# Designing a minibinder against a Pseudomonas phage tail protein

The target is a phage tail protein from Pseudomonas, or possibly one domain of it: MSVTNSLSTNAQKAQFIGTIGEHPFETTTAQVEQTDNSIAFTTTHRDDGDGSEELYIRFSKAITPDEVRQLTGSRTDQVWVQLKRSENPRAYPYVEGSLTLNKISDHPFAVIGSVYAVTQDPELKLDVKFEVTV

The starting design is a helical minibinder of 69 residues: QNESSEEEEFIFYIYELIFEELLGRDLSKDELADELYDLLYENFGGESYNYSFDFLFDDILEDILRARQ

Computed backbone of the complex, before any changes:
Amino acid sequence: MSVTNSLSTNAQKAQFIGTIGEHPFETTTAQVEQTDNSIAFTTTHRDDGDGSEELYIRFSKAITPDEVRQLTGSRTDQVWVQLKRSENPRAYPYVEGSLTLNKISDHPFAVIGSVYAVTQDPELKLDVKFEVTV
Amino acid sequence: QNESSEEEEFIFYIYELIFEELLGRDLSKDELADELYDLLYENFGGESYNYSFDFLFDDILEDILRARQ
Repeated sequence: MSVTNSLSTNAQKAQFIGTIGEHPFETTTAQVEQTDNSIAFTTTHRDDGDGSEELYIRFSKAITPDEVRQLTGSRTDQVWVQLKRSENPRAYPYVEGSLTLNKISDHPFAVIGSVYAVTQDPELKLDVKFEVTV
Repeated sequence: QNESSEEEEFIFYIYELIFEELLGRDLSKDELADELYDLLYENFGGESYNYSFDFLFDDILEDILRARQ
């Protein structure tokens, strides 16, 4: 089964820097998960007194570097971005905007990219650049 | 280890639920994804052992879409 052949590990080095809404989003750790066809990052920013924000970014390994990919809010597309906040157990999908990968390599694992996107209800703007190595 | 084996057994249980609840229905890809998310969330509460819930969901969805072809 493909799930049992998947990999999950902590990044050796991660940096996610930017904003969600009006607030900074900055992390230096990430869980990296991949199948034969896709890569996913999970990273969590924790603030004093207000809990946490978890960003999940999944993309196909078939994405062409430097090509801008549109977010549609469909789990079956090549890209998916969502936010979970500690006060709400359900994810907020990013339903418009873009994801761009500037580097994607396998040995050694390295990904550099950016997301500029908006979720709805509430409307939360995401503007984040990231670099992840394993 | 025992944790990895328990997760594999749970994943097999999830595939059995999918066969029983979803695969006989005439659903679009997006409808199937939505129903699968609800099914997994109801059974896991949004958590998994060795994988993030969202990665587990995405990986299972990929398998189901491949199997339907």

The site spans several target strands and their neighboring loops. The strands present aromatic Tyr56 and Trp80 among polar residues such as Glu54, Arg58, Gln82 and Lys84, while the loops supply the stretch from Thr35 to Asn37, along with Arg75 and Arg90. Every structure and outcome here is a computational prediction, and none comes from an experiment. Each round changes the parent sequence, meaning the best design so far, and is judged against it.

Round 1. With Y15A/D30I/Y51D/D58E, computed binding goes down. The changes remove two aromatic rings and reach all three binder helices. Neither the starting design nor this variant can be placed reliably on the target, so no contact explains the decline.

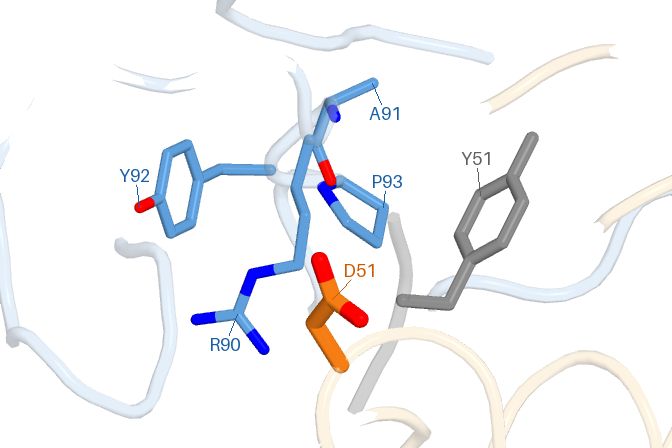
Y51D near target Arg90, Ala91 and Tyr92, with the old binder laid onto the new pose (old side chain gray, new one orange, target residues blue). These views use one predicted model apiece and draw its polar contacts as dashes; some don't hold up in repeat predictions, and the text doesn't count them.

Round 2. E8L/K29R/F57Q is inferior by the score. The binder trades an acid for leucine, keeps a positive charge at position 29 and replaces a ring with an amide. Its placement remains uncertain, leaving the cause unknown.

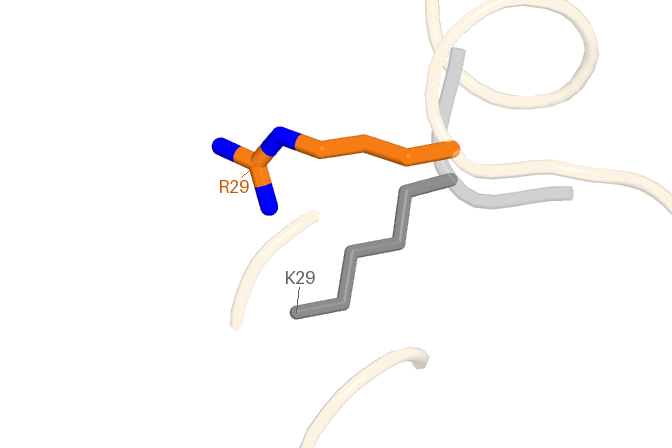
K29R, with the old binder laid onto the new pose and no target residue in view.

Round 3. E8D/D30S/Y41E/F57L is predicted to bind more weakly. Two more aromatic side chains are replaced, but without a dependable pose there is no telling whether either meets the target. The starting design remains the parent sequence.

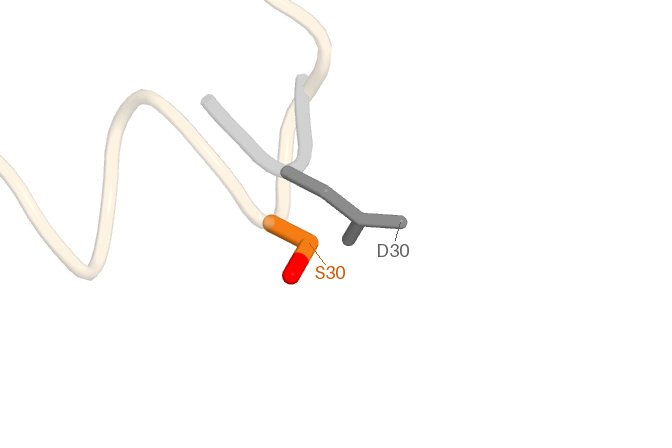
D30S, with the old binder overlaid on the new pose and no target residue near enough to draw.

Round 4. Predicted affinity rises with L17E/K29P/Y49F/Y51G. The binder now has a defined pose, although the new residues contribute little contact. Pro29 grazes target Thr76, Gly51 grazes target Gln31, and Glu17 and Phe49 have no consistent partner. Removing the bulky tyrosine at position 51 may let helix 3 approach the target, but no change is tested alone. All four are carried forward.

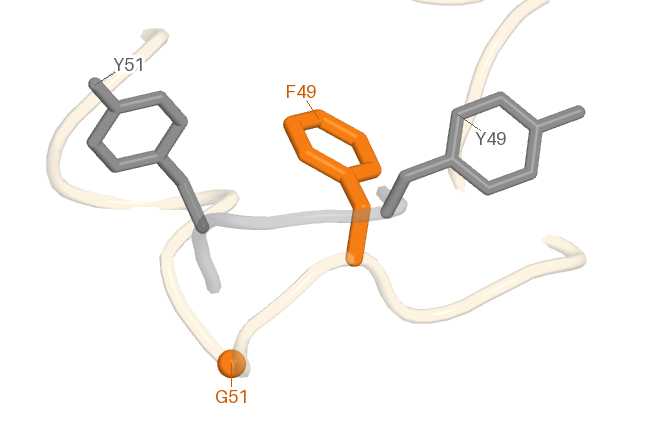
Y51G and Y49F, with the old binder laid onto the new pose and no target residue drawn.

Round 5. D30A/F55L/E62D is expected to be a much weaker binder. In the parent sequence, Asp30 hydrogen-bonds to target Ser74, Phe55 rests against target Ser6, Glu33, Gln34, Thr35 and Ala40, and Glu62 hydrogen-bonds to target Thr35 and Ser38. The variant has no reliable pose. Each replacement is smaller, so lost reach or surface coverage is a plausible cause.

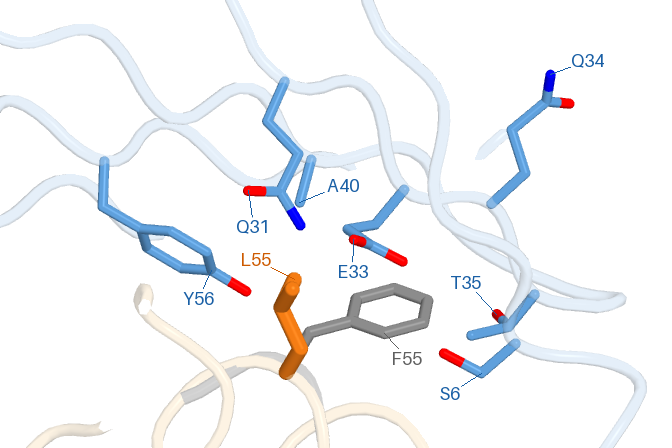
F55L among target residues including Glu33, Gln34, Thr35 and Tyr56.

Round 6. With Y37M/D54M/D59K, computed binding goes up sharply. Binder Asp54 lies against target Tyr56, with salt bridges to Arg75 and Lys84 and a hydrogen bond to Gln82. Its replacement, Met54, nestles against target Tyr56, Trp80 and Gln82, suggesting that a flexible nonpolar chain suits this aromatic patch better than a charge that is costly to bury. Binder position 37 moves from target Arg90 to Arg75, while position 59 keeps target Thr35 and leaves Thr4. The whole pose also shifts. Binder Phe49 meets target Arg90, and Phe49 and Gly51 gain backbone hydrogen bonds to target Gln82 and Glu54, respectively. Binder Phe55 leaves target Ala40, and Asp58 loses its salt bridge to target Arg75. The three changes share the credit and enter the parent sequence.

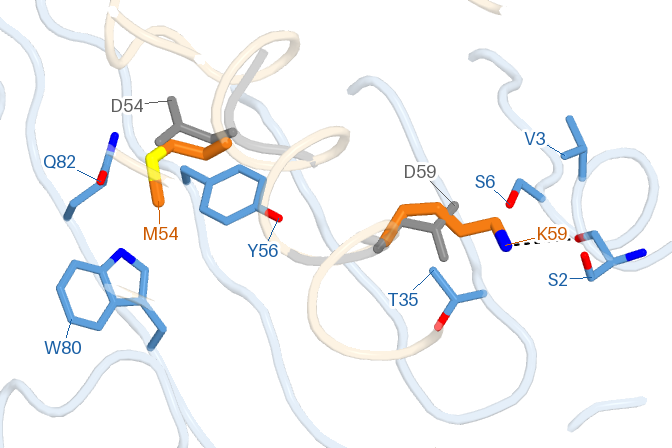
D54M and D59K, with target residues including Thr35, Tyr56, Trp80 and Gln82.

Round 7. M37Q/K59E/E62D is far inferior by the score. Binder Glu62 hydrogen-bonds to target Thr35, Asn37 and Ser38 and to the backbone of Asp36 and Asn37, whereas Asp62 only brushes Asn37. The charge is unchanged, so the shorter chain probably cannot reach these partners. Binder Arg66 also loses its salt bridge to target Asp36. Gln37 hydrogen-bonds to target Arg75, Glu59 stays against target Thr35, and some new packing appears elsewhere, evidently without making up the loss.

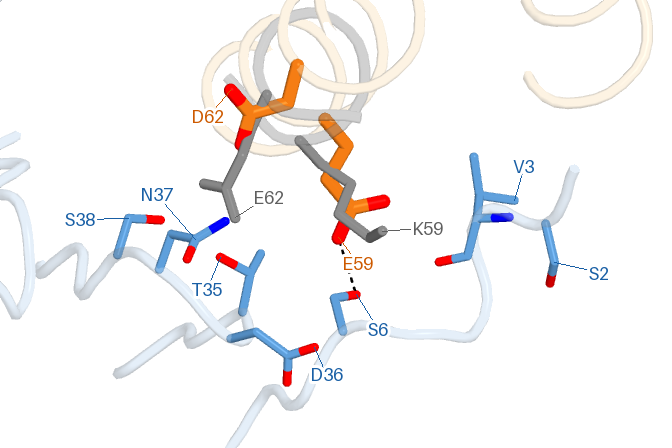
E62D and K59E beside target Thr35, Asp36, Asn37 and Ser38.

Round 8. Predicted affinity falls steeply with D30E/F49L/F55V/E62A. In the parent sequence, Asp30 hydrogen-bonds to target Thr76, Phe49 lies on target Arg90 and Ala91, and Phe55 covers target Glu33 through Thr35. The variant gives up both rings and the hydrogen-bonding carboxylate of Glu62, and its position becomes uncertain. Any of these losses could be responsible.

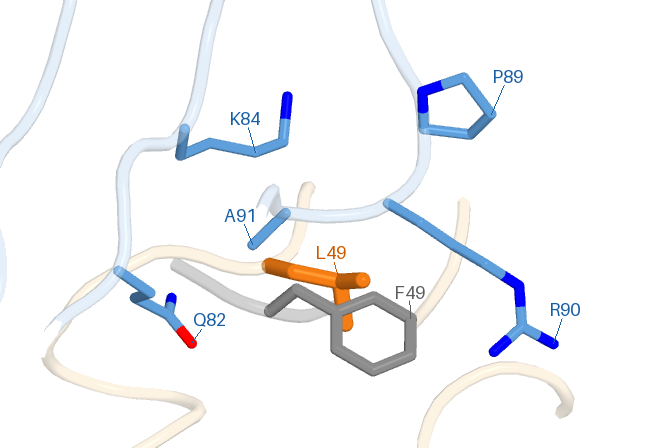
F49L with target Gln82, Lys84, Pro89, Arg90 and Ala91.

Round 9. F12Y/D30N/M54I is predicted to bind much more weakly. No trustworthy pose remains. Of the original binder residues, Phe12 only skims target Val3 and Asp30 bonds to target Thr76, while Met54 occupies the aromatic patch. Isoleucine branches close to the backbone and may fit there less well, although the other changes cannot be excluded.

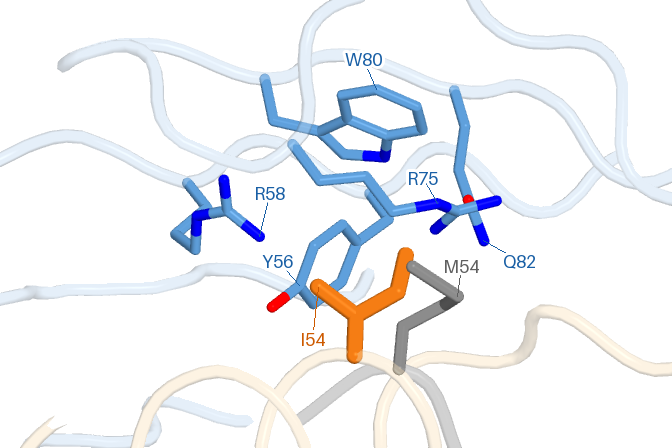
M54I with target Tyr56, Arg58, Arg75, Trp80 and Gln82.

Round 10. E8K/D30E/L39R is predicted to bind more tightly. The contacts do not explain why: binder positions 8 and 39 have no lasting target partner before or after, and position 30 exchanges its hydrogen bond to target Thr76 for a glancing touch. Reducing the binder's considerable negative charge might help. This variant becomes the parent sequence.

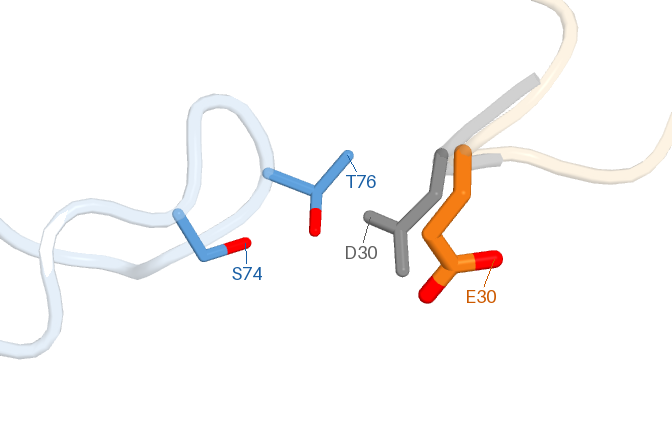
D30E near target Ser74 and Thr76.

Round 11. Computed binding goes far down with F49Y/M54F/D58V/E62R. All four original residues engage the target, including binder Asp58, which hydrogen-bonds to target Tyr56 and forms a salt bridge with target Arg58. Valine can do neither, arginine reverses the charge at position 62, and positions 49 and 54 grow bulkier. The variant cannot be placed with confidence, and these effects cannot be separated.

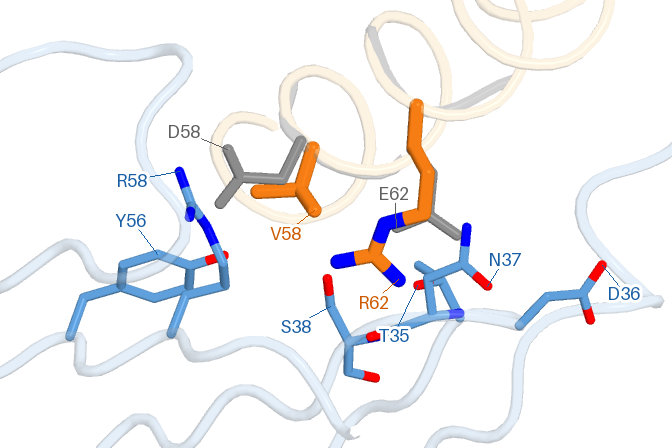
E62R and D58V, with the variant laid onto the earlier pose, beside target Thr35 through Ser38, Tyr56 and Arg58.

Round 12. Q1N/I14V/R66K leaves predicted affinity about the same. Lys66 preserves the salt bridge that Arg66 makes with target Asp36, suggesting that either positive side chain serves. Asn1 lightly touches target Asn10 and Gln31, and binder position 14 stays uninvolved. The parent sequence is retained.

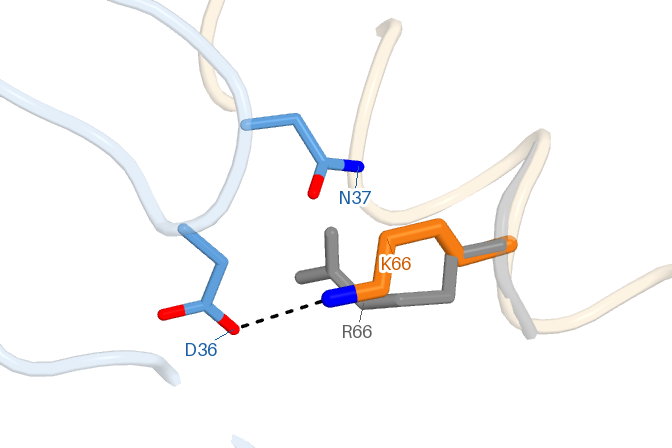
R66K beside target Asp36 and Asn37.

Round 13. F12W/Y15F/Y41W/F49A is expected to be a far weaker binder. New contacts do form, between Trp12 and target Met1 and Val3 and between Trp41 and target Pro89 and Arg90. Ala49 keeps the backbone bond to target Gln82 and still meets Lys84 and Arg90, though with a much smaller side chain. However, binder position 15 loses target Val3, Met54 loses target Trp80, and Glu62 loses its bond to target Ser38. Extra packing at the edges apparently cannot offset a disturbed center.

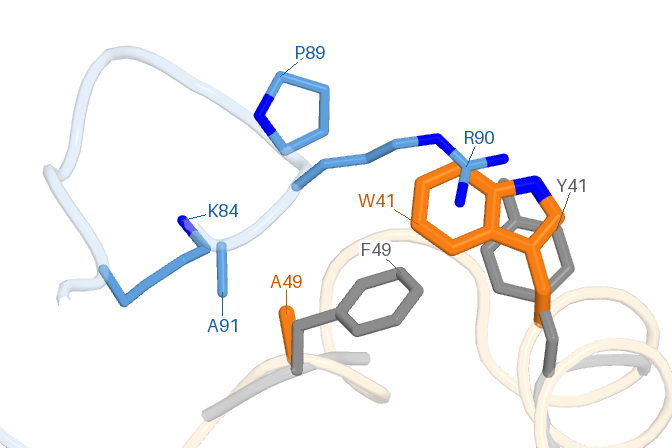
F49A and Y41W with target Lys84, Pro89, Arg90 and Ala91.

Round 14. G46Y/N50S/R66K is roughly level by the score. Tyr46 adds packing against target Pro89, Ser50 makes only faint contact, like the asparagine it replaces, and Lys66 still pairs with target Asp36. Binder Phe49 gains target Ala91 while Lys59 loses target Ser6. These changes are not carried forward.

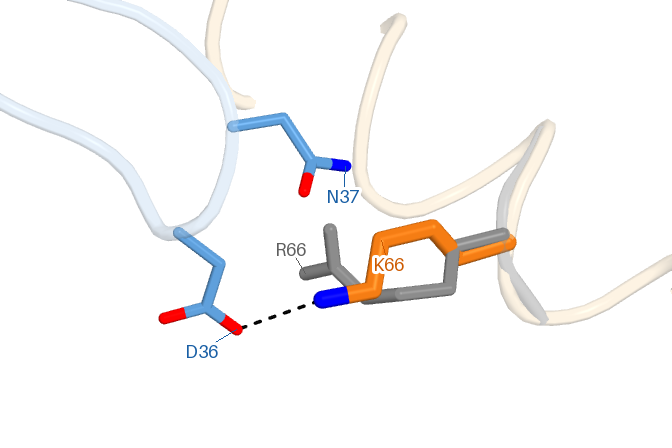
R66K with target Asp36 and Asn37.

Round 15. With E3L/F12E/M37L/F49I, predicted affinity falls sharply. Binder Phe49 lies against target Lys84 and Arg90 and makes a backbone bond to Gln82, but Ile49 loses that bond and scarcely meets the surface. Glu62 also loses target Ser38. Leu37 keeps the contact with target Arg75, and binder positions 3 and 12 remain unengaged, so position 49 is the likeliest cause.

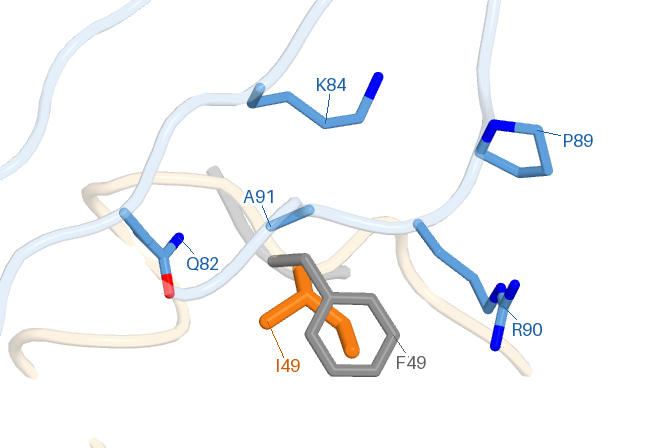
F49I near target Gln82, Lys84, Pro89, Arg90 and Ala91.

Round 16. Computed binding is essentially unchanged by F12K/G46Y/R66K. Binder positions 12 and 46 make no persistent target contact in either design, so the earlier packing of Tyr46 does not recur. Lys66 again maintains the salt bridge to target Asp36, and the parent sequence stays.

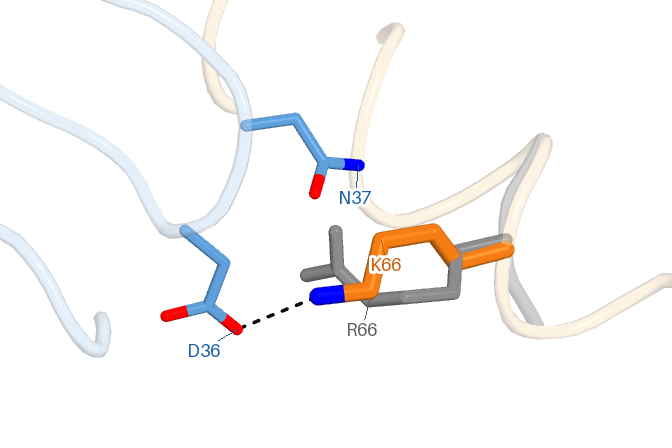
R66K next to target Asp36 and Asn37.

Round 17. A33Y/Y41Q/E62H is predicted to bind far more weakly. In the parent sequence, little Ala33 sits against target Arg75, Tyr41 has no regular partner, and Glu62 bonds to target Thr35, Asn37 and Ser38. Tyrosine may crowd position 33, and histidine is unlikely to reproduce the carboxylate's bonds, but the variant offers no dependable pose to check either idea.

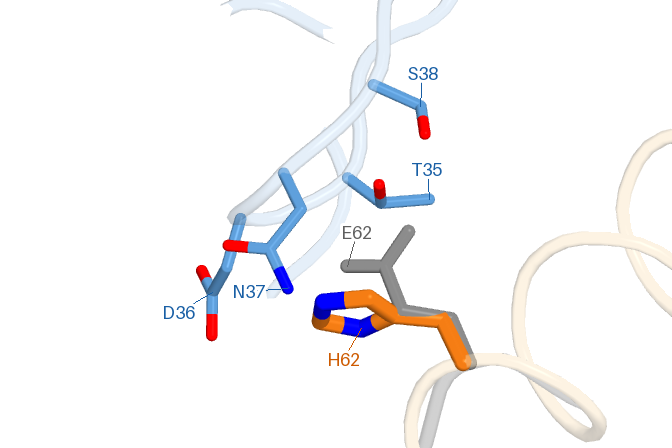
E62H, with the variant laid onto the earlier pose, beside target Thr35, Asp36, Asn37 and Ser38.

Round 18. E6A/M37Y/K59E is inferior by the score, and by a wide margin. The contacts give no clear reason. Binder position 6 stays unengaged, Tyr37 still meets target Arg75, and Glu59 keeps target Thr35, adds Thr4 and hydrogen-bonds to Ser6. K59E also appears in round 7, so an acid may be unwelcome near target Glu33 and Asp36, but both rounds replace binder Met37 too.

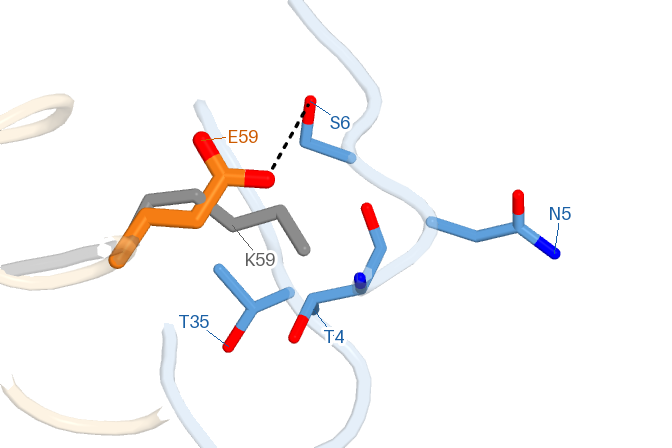
K59E with target Thr4, Asn5, Ser6 and Thr35.

The best design comes from round 10 and is expected to be a much stronger binder than the start. It carries E8K/L17E/K29P/D30E/Y37M/L39R/Y49F/Y51G/D54M/D59K.

Its sequence is: QNESSEEKEFIFYIYEEIFEELLGRDLSPEELADELMDRLYENFGGESFNGSFMFLFDKILEDILRARQ

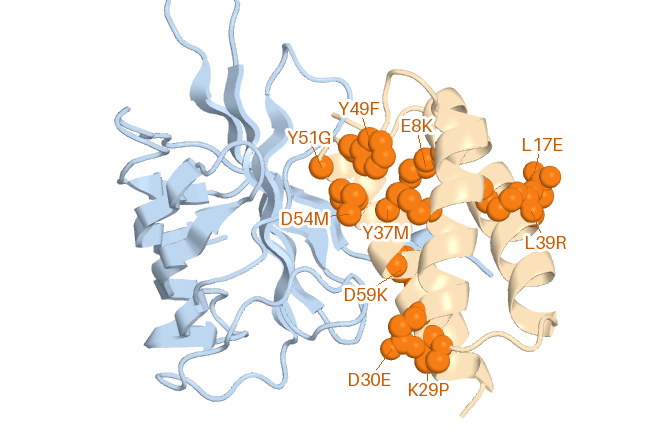
The final complex, with the target pale blue, the binder pale orange and side chains that differ from the start shown as orange spheres.

The predictions favor an interface carried by binder helix 3 and the loop before it. They favor flexible, nonpolar Met54 on target Tyr56 and Trp80, the Phe55 ring over target Glu33 through Thr35, and Phe49 against target Lys84 and Arg90. Backbone bonds from Phe49 and the small Gly51 reach target Gln82 and Glu54. Binder Ala33, Met37 and Phe57 gather around target Arg75, which forms a salt bridge with binder Asp34, while binder Tyr15 covers target Val3.

Among charged residues, the predictions favor Asp58 facing target Tyr56 and Arg58, Lys59 against target Ser6 and Thr35, the full reach of Glu62 toward target Thr35 through Ser38, and arginine or lysine at position 66 opposite target Asp36. They disfavor designs that shorten or replace Glu62, shrink Phe55, substitute Phe49 or Met54, or put an acid at position 59. Because changes always come in groups, each preference is an inference, but together they favor preserving these central contacts over adding bulk at the edges.